User: How does an antibody grip a surface where hydrophobic helix side chains lie among acids and lysines, beside a charged loop? The site is on a Vibrionaceae reactive intermediate/imine deaminase.

Target: MKVDVVFADSAPKAVGCYCHMAVIGNTGYISGQLPLDPISMKIEGETAKEQAIQSLNNLQAILNENGLSKESVAKTVIYLKYISDFSEVNEIYSSFFGSHTPARSCFSVQALPMNALVEIEAIVAI

Starting antibody Fv: VH: QITLKESGPTLVKPTQTLTLTCTVSGFSLTDYAVHWIRQPPGKALEWLGVIDDDDIKAYNAAFMSRLTITKDNSKNQVVLTMNNMDPVDTATYYCARLKRRRSDPVYWGQGTLVTVSS VL: DIQMTQSPSSLSASVGDRVTITCKASQDKIYIYAWYQQKPGKAPKLLIYLNDILETGVPDRFSGSGYGTDFTFTISSLQPEDIATYFCQQRINRTYTFGQGTKLEIK

Backbone model:
Amino acid sequence: MKVDVVFADSAPKAVGCYCHMAVIGNTGYISGQLPLDPISMKIEGETAKEQAIQSLNNLQAILNENGLSKESVAKTVIYLKYISDFSEVNEIYSSFFGSHTPARSCFSVQALPMNALVEIEAIVAI
Amino acid sequence: QITLKESGPTLVKPTQTLTLTCTVSGFSLTDYAVHWIRQPPGKALEWLGVIDDDDIKAYNAAFMSRLTITKDNSKNQVVLTMNNMDPVDTATYYCARLKRRRSDPVYWGQGTLVTVSS
Amino acid sequence: DIQMTQSPSSLSASVGDRVTITCKASQDKIYIYAWYQQKPGKAPKLLIYLNDILETGVPDRFSGSGYGTDFTFTISSLQPEDIATYFCQQRINRTYTFGQGTKLEIK
């Protein structure tokens, strides 16, 4: 079974050895979305709240360009620099998914690329 | 004291190019972005574009084909250039600075009214 | 394709009244909202940013709330100096859009 790779024009460019989404069978694996502005390729926002919004909008861009919706998301992983930011990030996350409830892991990490406060990845049904 | 002041022509003929200068004080253009926003008489504000502290630009798609924003950090000046002016471009033009490097406009110039007519 | 709608376009209220203005956006994106007050002949003044955070020096009778598609601006007890036009602003990916405004008058 082949793995297909997918790129999205309206998400931050995938620089380096990764794609926006890898597809095998009926499952898509979306790369962790740093809170990058797609044009400047810099971290957008100084707070975890602002950064969560950008990461989720980058995820939404990948979904839209592939004909998917938020309801296609089966699982998310939320990486936080500081666990104390969970409550703020969760408010944004809950607003984003609305009544849809993907499986979820959320935990803090030692560091994220580019000193990000938040990174969000997703697994989707194709 | 943080100030921004717009200067340039107040009357422009249709098809001409508008050039406005925003002169800033109380902060460095190497630290903060400057935005251009306009307001047609009696109408809503319209965001035109931004030039960031590191010279990265973004423009409103509706104006992108005829709009250029540049700056000179040593002169404390940001310049708006808008080609092919039309009477519908009559508006008060503001430059503004964000509270933080990437947030929302909080320091505004007083604005300059530009009228486009024959 | 309408990206944002602000309502009402005008409003009359009495001193002491609670005033509510709403801004609605597309459900396909998360926007960051701000609220501005503009008095005649003046540049806009930022009141609320990041959806619900009060700008420094702004009285606490002003508040913002909401996420997703519906954002609400409230004046808990209207004062005479609150006569102005109020604008919501949304931003995404370094682009900014303003609502058409709500003219607030006191009876």
């Amino acid at each position: 079974m082949k793995v297909d790779v997918v790129f999205a024009d309206s998400a931050p460019k995938a620089v380096g050895c990764y794609c926006h989404m890898a597809v095998i069978g009926n499952t898509g694996y979306i790369s962790g979305q740093l809170p990058l502005d797609p044009i400047s390729m810099k971290i957008e926002g100084e707070t975890a709240k602002e950064q969560a919004i950008q990461s989720l909008n980058n995820l939404q861009a990948i979904l839209n360009e592939n004909g998917l919706s938020k309801e296609s998301v089966a699982k998310t992983v939320i990486y936080l620099k500081y666990i104390s930011d969970f409550s703020e990030v969760n408010e944004i996350y809950s607003s984003f998914f609305g009544s849809h409830t993907p499986a979820r892991s959320c935990f803090s990490v030692q560091a994220l690329p580019m000193n990000a406060l938040v990174e969000i990845e997703a697994i989707v049904a194709i | 004291q943080i100030t921004l002041k717009e200067s340039g022509p107040t009357l422009v003929k249709p098809t001409q190019t508008l050039t406005l200068t925003c002169t800033v004080s109380g902060f460095s253009l190497t630290d903060y972005a400057v935005h251009w926003i306009r307001q047609p008489p009696g109408k809503a504000l319209e965001w035109l574009g931004v030039i960031d502290d590191d010279d990265i630009k973004a423009y409103n798609a509706a104006f992108m084909s005829r709009l250029t924003i540049t700056k000179d950090n040593s002169k404390n000046q940001v310049v708006l250039t808008m080609n092919n002016m039309d009477p519908v471009d009559t508006a008060t033009y503001y430059c503004a600075r964000l509270k933080r490097r990437r947030s929302d406009p909080v320091y505004w110039g007083q604005g300059t009214l530009v009228t486009v007519s024959s | 394709d309408i990206q944002m709608t602000q309502s009402p376009s005008s409003l009359s209220a009495s001193v002491g009244d609670r005033v509510t203005i709403t801004c609605k956006a597309s459900q396909d994106k998360i926007y960051i909202y701000a609220w501005y007050q503009q008095k005649p002949g003046k540049a806009p003044k930022l009141l609320i940013y990041l959806n619900d955070i009060l700008e420094t020096g702004v009285p606490d009778r002003f508040s913002g709330s909401g996420y997703g598609t519906d954002f609400t601006f409230t004046i808990s007890s209207l004062q005479p100096e609150d006569i102005a036009t109020y604008f919501c602003q949304q931003r995404i990916n370094r682009t900014y859009t303003f609502g058409q405004g709500t003219k607030l008058e006191i009876k």

Expert: It has to cover nonpolar surface without burying unpaired charges. The structures here are computed, and each swap's effect is inferred from them rather than measured. Numbering runs sequentially along each chain, not by an antibody scheme.

User: Evaluate heavy D54R + heavy R101N: better binder, worse binder, or equivalent? D54 in CDR-H2 forms a salt bridge with target K42, and R101 in CDR-H3 grazes target E46.

Expert: A worse binder, by prediction, so the start remains the working design. The candidate has no reliable pose. Arginine may repel target K42 where aspartate attracts it, but the two swaps cannot be judged separately.

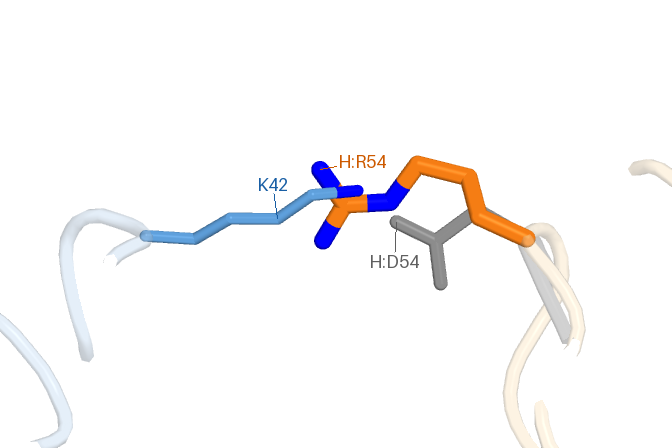
Heavy D54R laid onto the earlier pose, with the old side chain gray, the new one orange and target K42 blue. Here and below, any dashes link polar atoms that lie close in one sampled model; the text goes by what most predictions agree on, which may be fewer bonds.

User: Would light I30E be expected to raise or lower binding? This CDR-L1 isoleucine rests against target I53, L56 and F96, with a backbone hydrogen bond to N57.

Expert: Lower it, most likely, and by a lot, so I30 stays. No dependable binding geometry emerges. A carboxylate would probably pay heavily to shed its water against that hydrophobic patch.

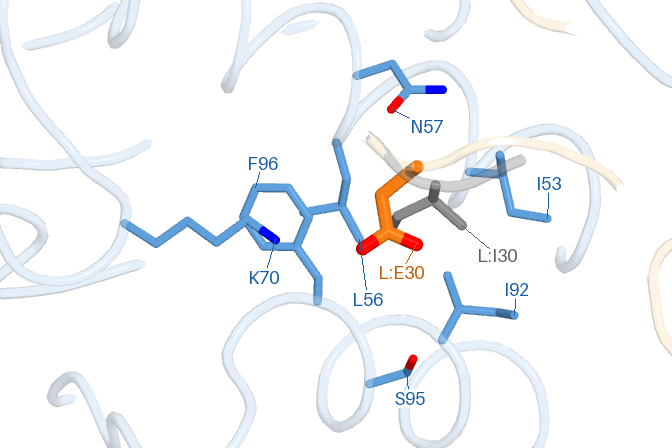
Light I30E with target I53, L56, N57 and F96.

User: Suppose light I30L is introduced at that same patch. What happens to binding?

Expert: It would likely improve, and this becomes the working design. Leucine keeps the same packing partners and the backbone bond to target N57. The contacts don't explain the gain, though branching farther from the backbone may give a better fit.

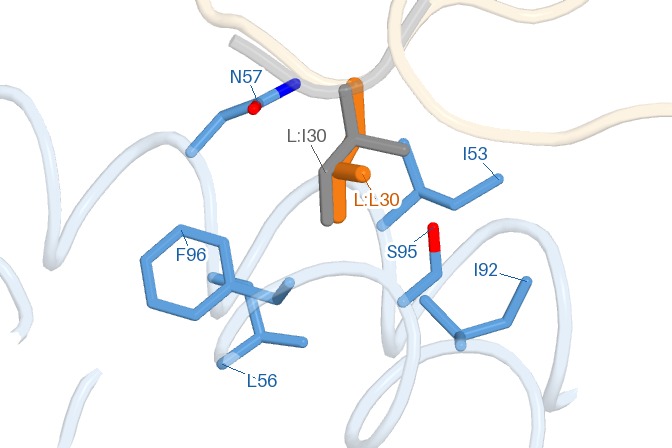
Light I30L with target I53, L56, N57 and F96.

User: Determine whether light D28Y retains, exceeds, or falls short of the working design's binding. D28 in CDR-L1 pairs with target K70.

Expert: It falls far short in the prediction and is dropped. The antibody cannot be placed with confidence. Tyrosine is bulky and neutral, so the lost salt bridge, crowding, or both could be responsible.

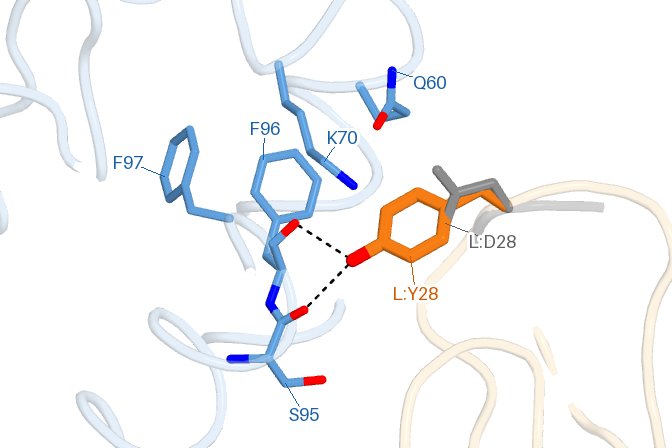
Light D28Y with target Q60, K70 and F96.

User: How does light D52Y + light R94Y fare against the target? D52 in CDR-L2 makes a salt bridge with target K49, and R94 in CDR-L3 lies against target D37.

Expert: It is predicted to fare far worse, and neither swap is kept. There is no trustworthy pose to inspect. Both swaps remove a charge that complements its target neighbor, a plausible cost that cannot be assigned to either alone.

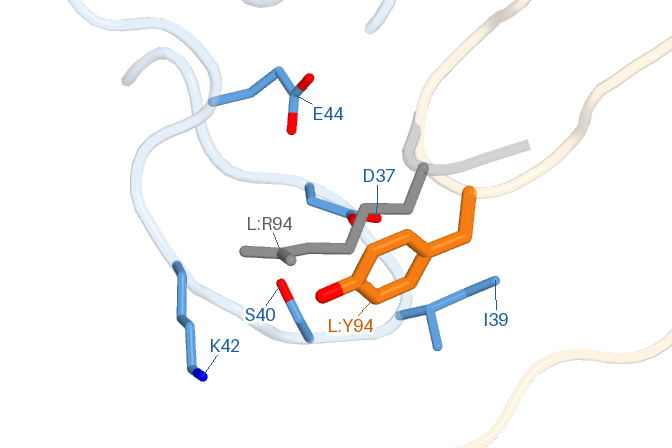
Light R94Y with target D37, I39 and S40.

User: Evaluate light I32N: better, worse, or equivalent? I32 in CDR-L1 sits against target I53.

Expert: A far worse predicted binder, so I32 stays. Asparagine only skims target I53, although heavy R100 gains packing against target E46. A small polar amide probably covers the target's isoleucine poorly.

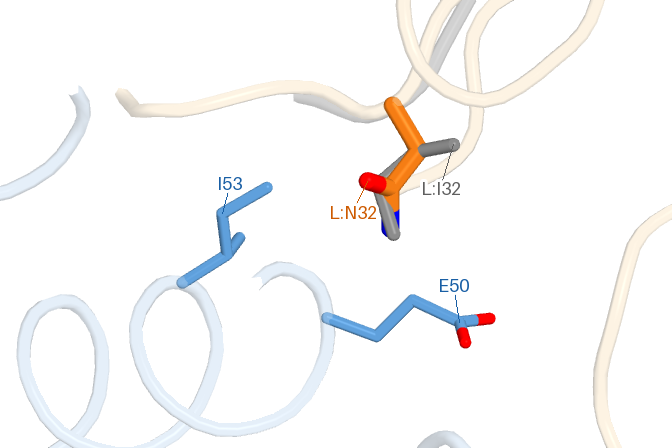
Light I32N with target E50 and I53.

User: Would light K29N be expected to raise or lower binding? K29 in CDR-L1 just brushes target N57.

Expert: Raise it, most likely, and it joins the working design. Asparagine lightly touches target N57 and Q60. Light L50 gains packing against target K49, while light R91 loses its salt bridge to target E50. These mixed changes offer no clear explanation, though a short amide may suit the neighboring amides or the loop's shape.

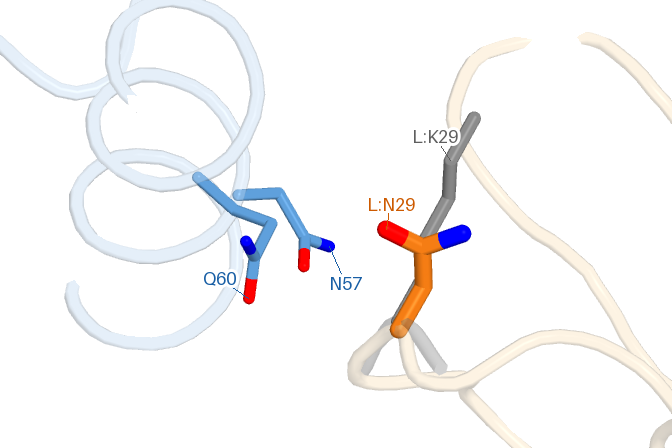
Light K29N with target N57 and Q60.

User: Suppose light L50R + light R91Y is introduced. L50 in CDR-L2 lies against target K49 and E50, with a backbone hydrogen bond to K49, and R91 in CDR-L3 pairs with target E44. What happens?

Expert: Binding would probably weaken, so the pair is set aside. Light R50 and heavy R102 form salt bridges with target E50, but light Y91 finds no stable partner, and light N93 loses target P38 and Q54. Position 50 also lets go of target K49. The losses seem to outweigh the new ion pairs.

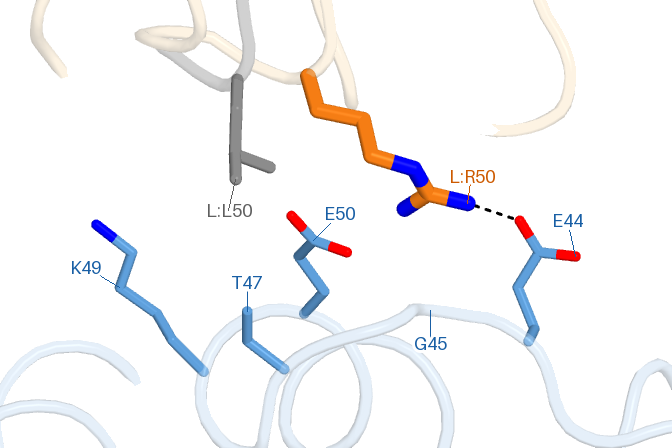
Light L50R with target E44, K49 and E50.

User: Determine whether light L50D + light L54R retains, exceeds, or falls short of the working design's binding. L50 meets target K49 and E50, while L54, also in CDR-L2, has no consistent contact.

Expert: It is predicted to fall short and is not kept. Light D50 lies against target E50, and light R54 still has no partner. Repulsion between the acids is a reasonable suspect, though it is not isolated.

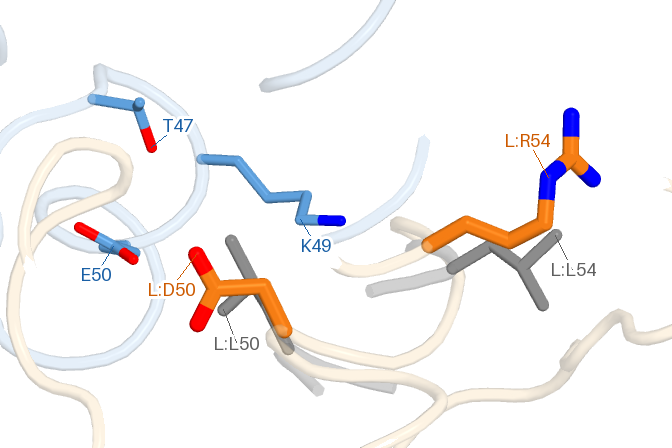
Light L50D + light L54R with target T47, K49 and E50.

User: How does light L30I + light L50D fare? L30 covers target I53, L56 and F96 and has the backbone bond to N57, while L50 meets target K49 and E50.

Expert: It fares far worse in the prediction, so both leucines stay. Light I30 keeps the hydrophobic partners but lacks the hydrogen bond, and light D50 again sits near target E50. Undoing a favorable swap probably compounds the repulsion.

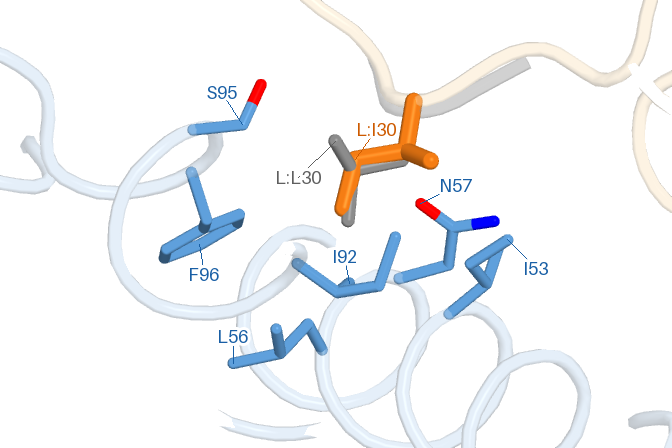
Light L30I with target I53, L56, N57 and F96.

User: Evaluate light L30I + light I92T: better, worse, or equivalent? L30 holds that same patch, and I92 in CDR-L3 grazes target N57.

Expert: A worse binder, as modelled, and it is dropped. Light I30 keeps target I53, F96 and the N57 bond but trades L56 for S95, and light T92 makes no lasting contact. This fits a preference for leucine at light 30, although threonine may contribute.

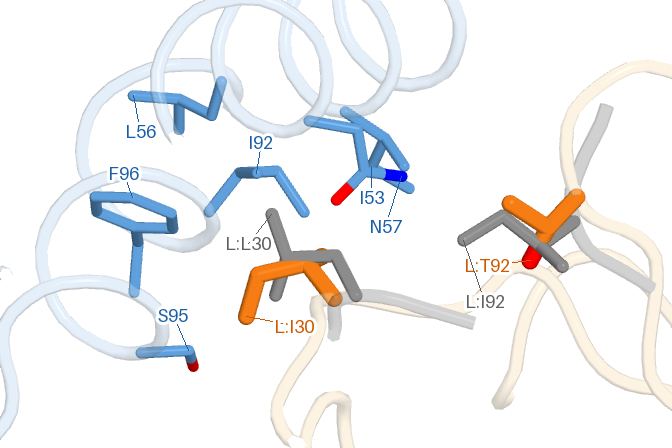
Light L30I + light I92T with target I53, L56, N57, S95 and F96.

User: Would light N29L be expected to raise or lower binding? N29 only brushes target N57 and Q60.

Expert: Lower it, most likely, and sharply, so N29 stays. No convincing pose results. Such faint contacts hardly explain so large a drop, but leucine may suit this polar spot poorly or disturb the loop that presents light L30.

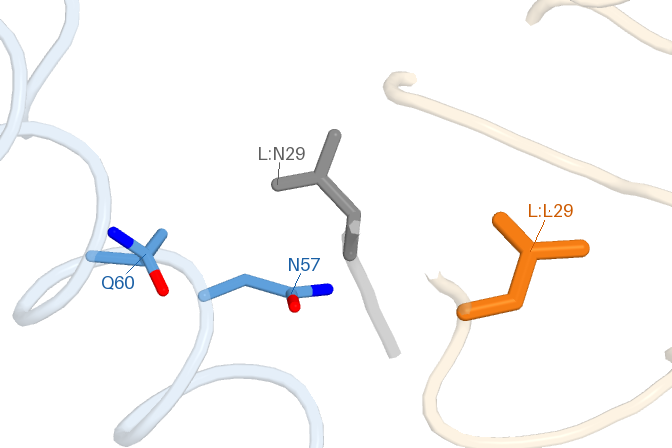
Light N29L with target N57 and Q60.

User: Suppose heavy R101Q + light I32L is introduced. R101 now rests against target E46, and I32 against target I53. What happens?

Expert: Binding would probably weaken, and the working design stands. Heavy Q101 scarcely reaches target E46, while light L32 still meets target I53. Heavy D53 gains a salt bridge with target K42, and light L50 loses its packing against target K49. Looser packing may be the cost, and either swap could cause it.

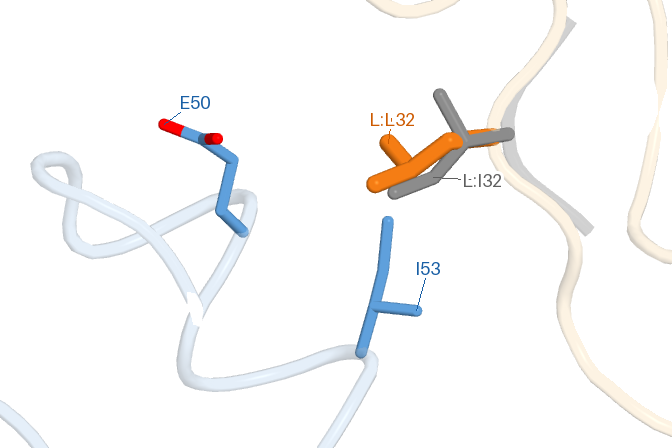
Light I32L with target E50 and I53.

User: Determine whether light I32F + light R94S retains, exceeds, or falls short of the working design's binding. I32 touches target I53, and R94 forms a salt bridge with target D37.

Expert: It is predicted to exceed it, and both swaps are carried forward. Light F32 spans target E44, E50 and I53. Light S94 makes backbone and side-chain hydrogen bonds to target D37 and nestles against I39. Heavy D52 and D53 gain salt bridges with target K42, and heavy D54 adds packing there, while light L50 loses its hold on target K49. The broad ring and compact hydroxyl may both help, but neither earns the credit alone.

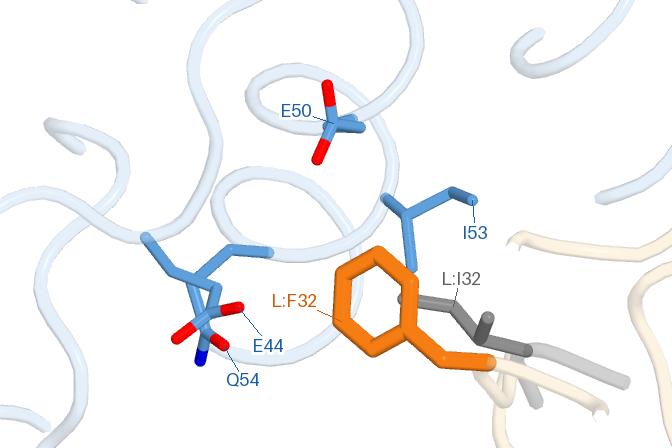
Light I32F with target E44, E50, I53 and Q54.

User: How does heavy R101H + light L30K fare? R101 currently has no stable contact, and L30 occupies the patch of target I53, L56 and F96.

Expert: It is expected to fare far worse and is discarded. Its placement is too uncertain to read contacts from. As with glutamate, a charge on the hydrophobic patch is the likely problem, though the histidine may also matter.

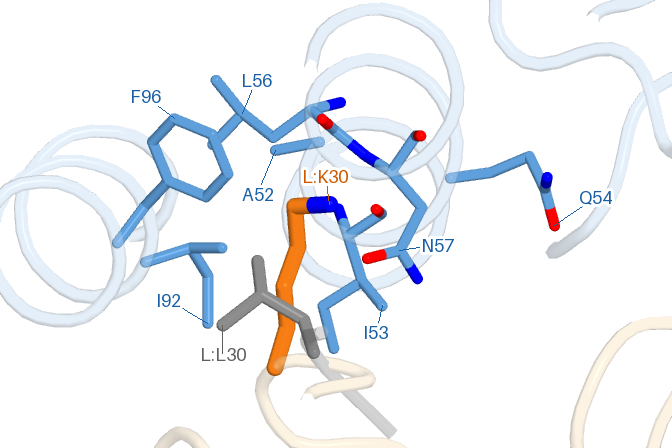
Light L30K laid onto the earlier pose, with target I53, L56, N57 and F96.

User: Evaluate heavy D54Y + light L30Q: better, worse, or equivalent? D54 lies against target K42 in a salt bridge, and L30 covers target I53, L56 and F96.

Expert: A far worse predicted binder, so neither swap stays. No reliable complex emerges. Removing an ion pair while putting an amide on nonpolar surface plausibly harms two parts of the interface at once.

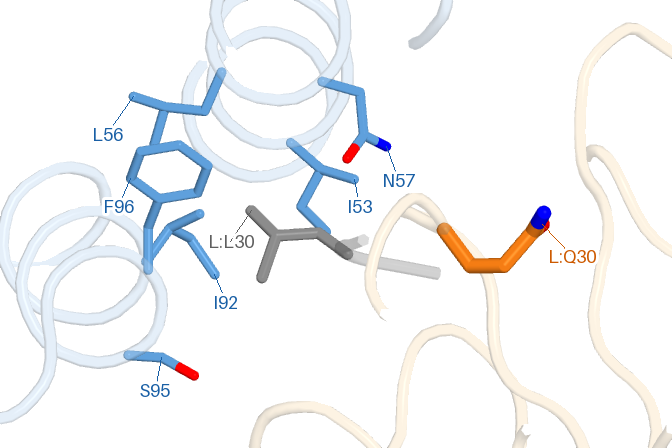
Light L30Q laid onto the earlier pose, with target I53, L56, N57 and F96.

User: Would heavy R102Q + light R91K be expected to raise or lower binding? R102 in CDR-H3 has no consistent partner, and R91 pairs with target E44.

Expert: Raise it, most likely, and both join the working design. Light K91 keeps the salt bridge, and heavy Q102 grazes target E46 and T47. Light L50 regains its backbone bond to target K49, and light D52 no longer sits close to the like charge of target E91. Those indirect adjustments may explain the gain, but each swap's share is unknown.

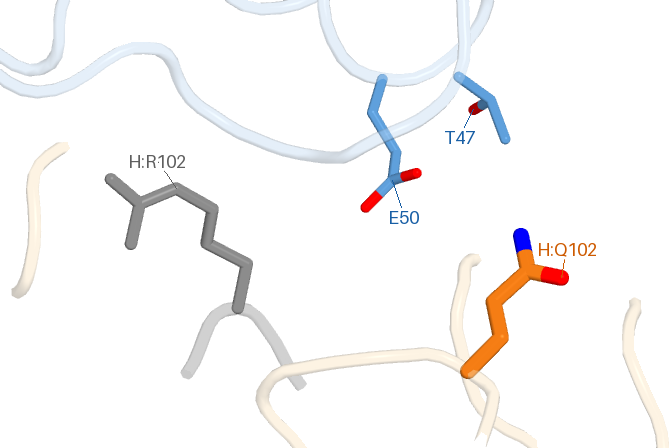
Heavy R102Q, the old binder laid onto the new pose, with target T47 and E50.

User: Which candidate ranks highest overall?

Expert: The one carrying heavy R102Q + light K29N + light I30L + light I32F + light R91K + light S94 in place of R94. It is predicted to bind far better than the start, with a confidently modelled interface.

Its sequence: VH: QITLKESGPTLVKPTQTLTLTCTVSGFSLTDYAVHWIRQPPGKALEWLGVIDDDDIKAYNAAFMSRLTITKDNSKNQVVLTMNNMDPVDTATYYCARLKRRQSDPVYWGQGTLVTVSS VL: DIQMTQSPSSLSASVGDRVTITCKASQDNLYFYAWYQQKPGKAPKLLIYLNDILETGVPDRFSGSGYGTDFTFTISSLQPEDIATYFCQQKINSTYTFGQGTKLEIK

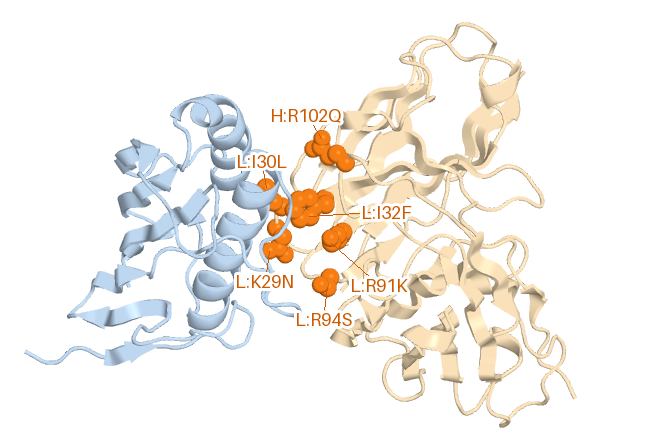
The whole final complex, target pale blue and binder pale orange, with side chains that differ from the start as orange spheres.

User: What does this target want from a binder?

Expert: The predictions favor a hydrophobic center ringed by matched charges. Leucine at light 30 covers target I53, L56 and F96 and outranks isoleucine. Light 32 suits a nonpolar side chain over target I53, with phenylalanine favored alongside serine at light 94, which hydrogen-bonds to target D37. Light 29 prefers asparagine to lysine or leucine.

Around that center, the favored design sets heavy D52, D53 and D54 against target K42, light D28 against target K70, light D52 against target K49, and light K91 against target E44. Light N93 meets target P38 and Q54, and framework light Y67 meets target K49, E91, I92 and S95, though neither position is varied.

The predictions argue against charged or polar side chains at light 30, asparagine at light 32, leucine at light 29, an acid at light 50 beside target E50, and replacing the acids that face target lysines. Several of those warnings rest on paired swaps, so they are less certain than those from single ones.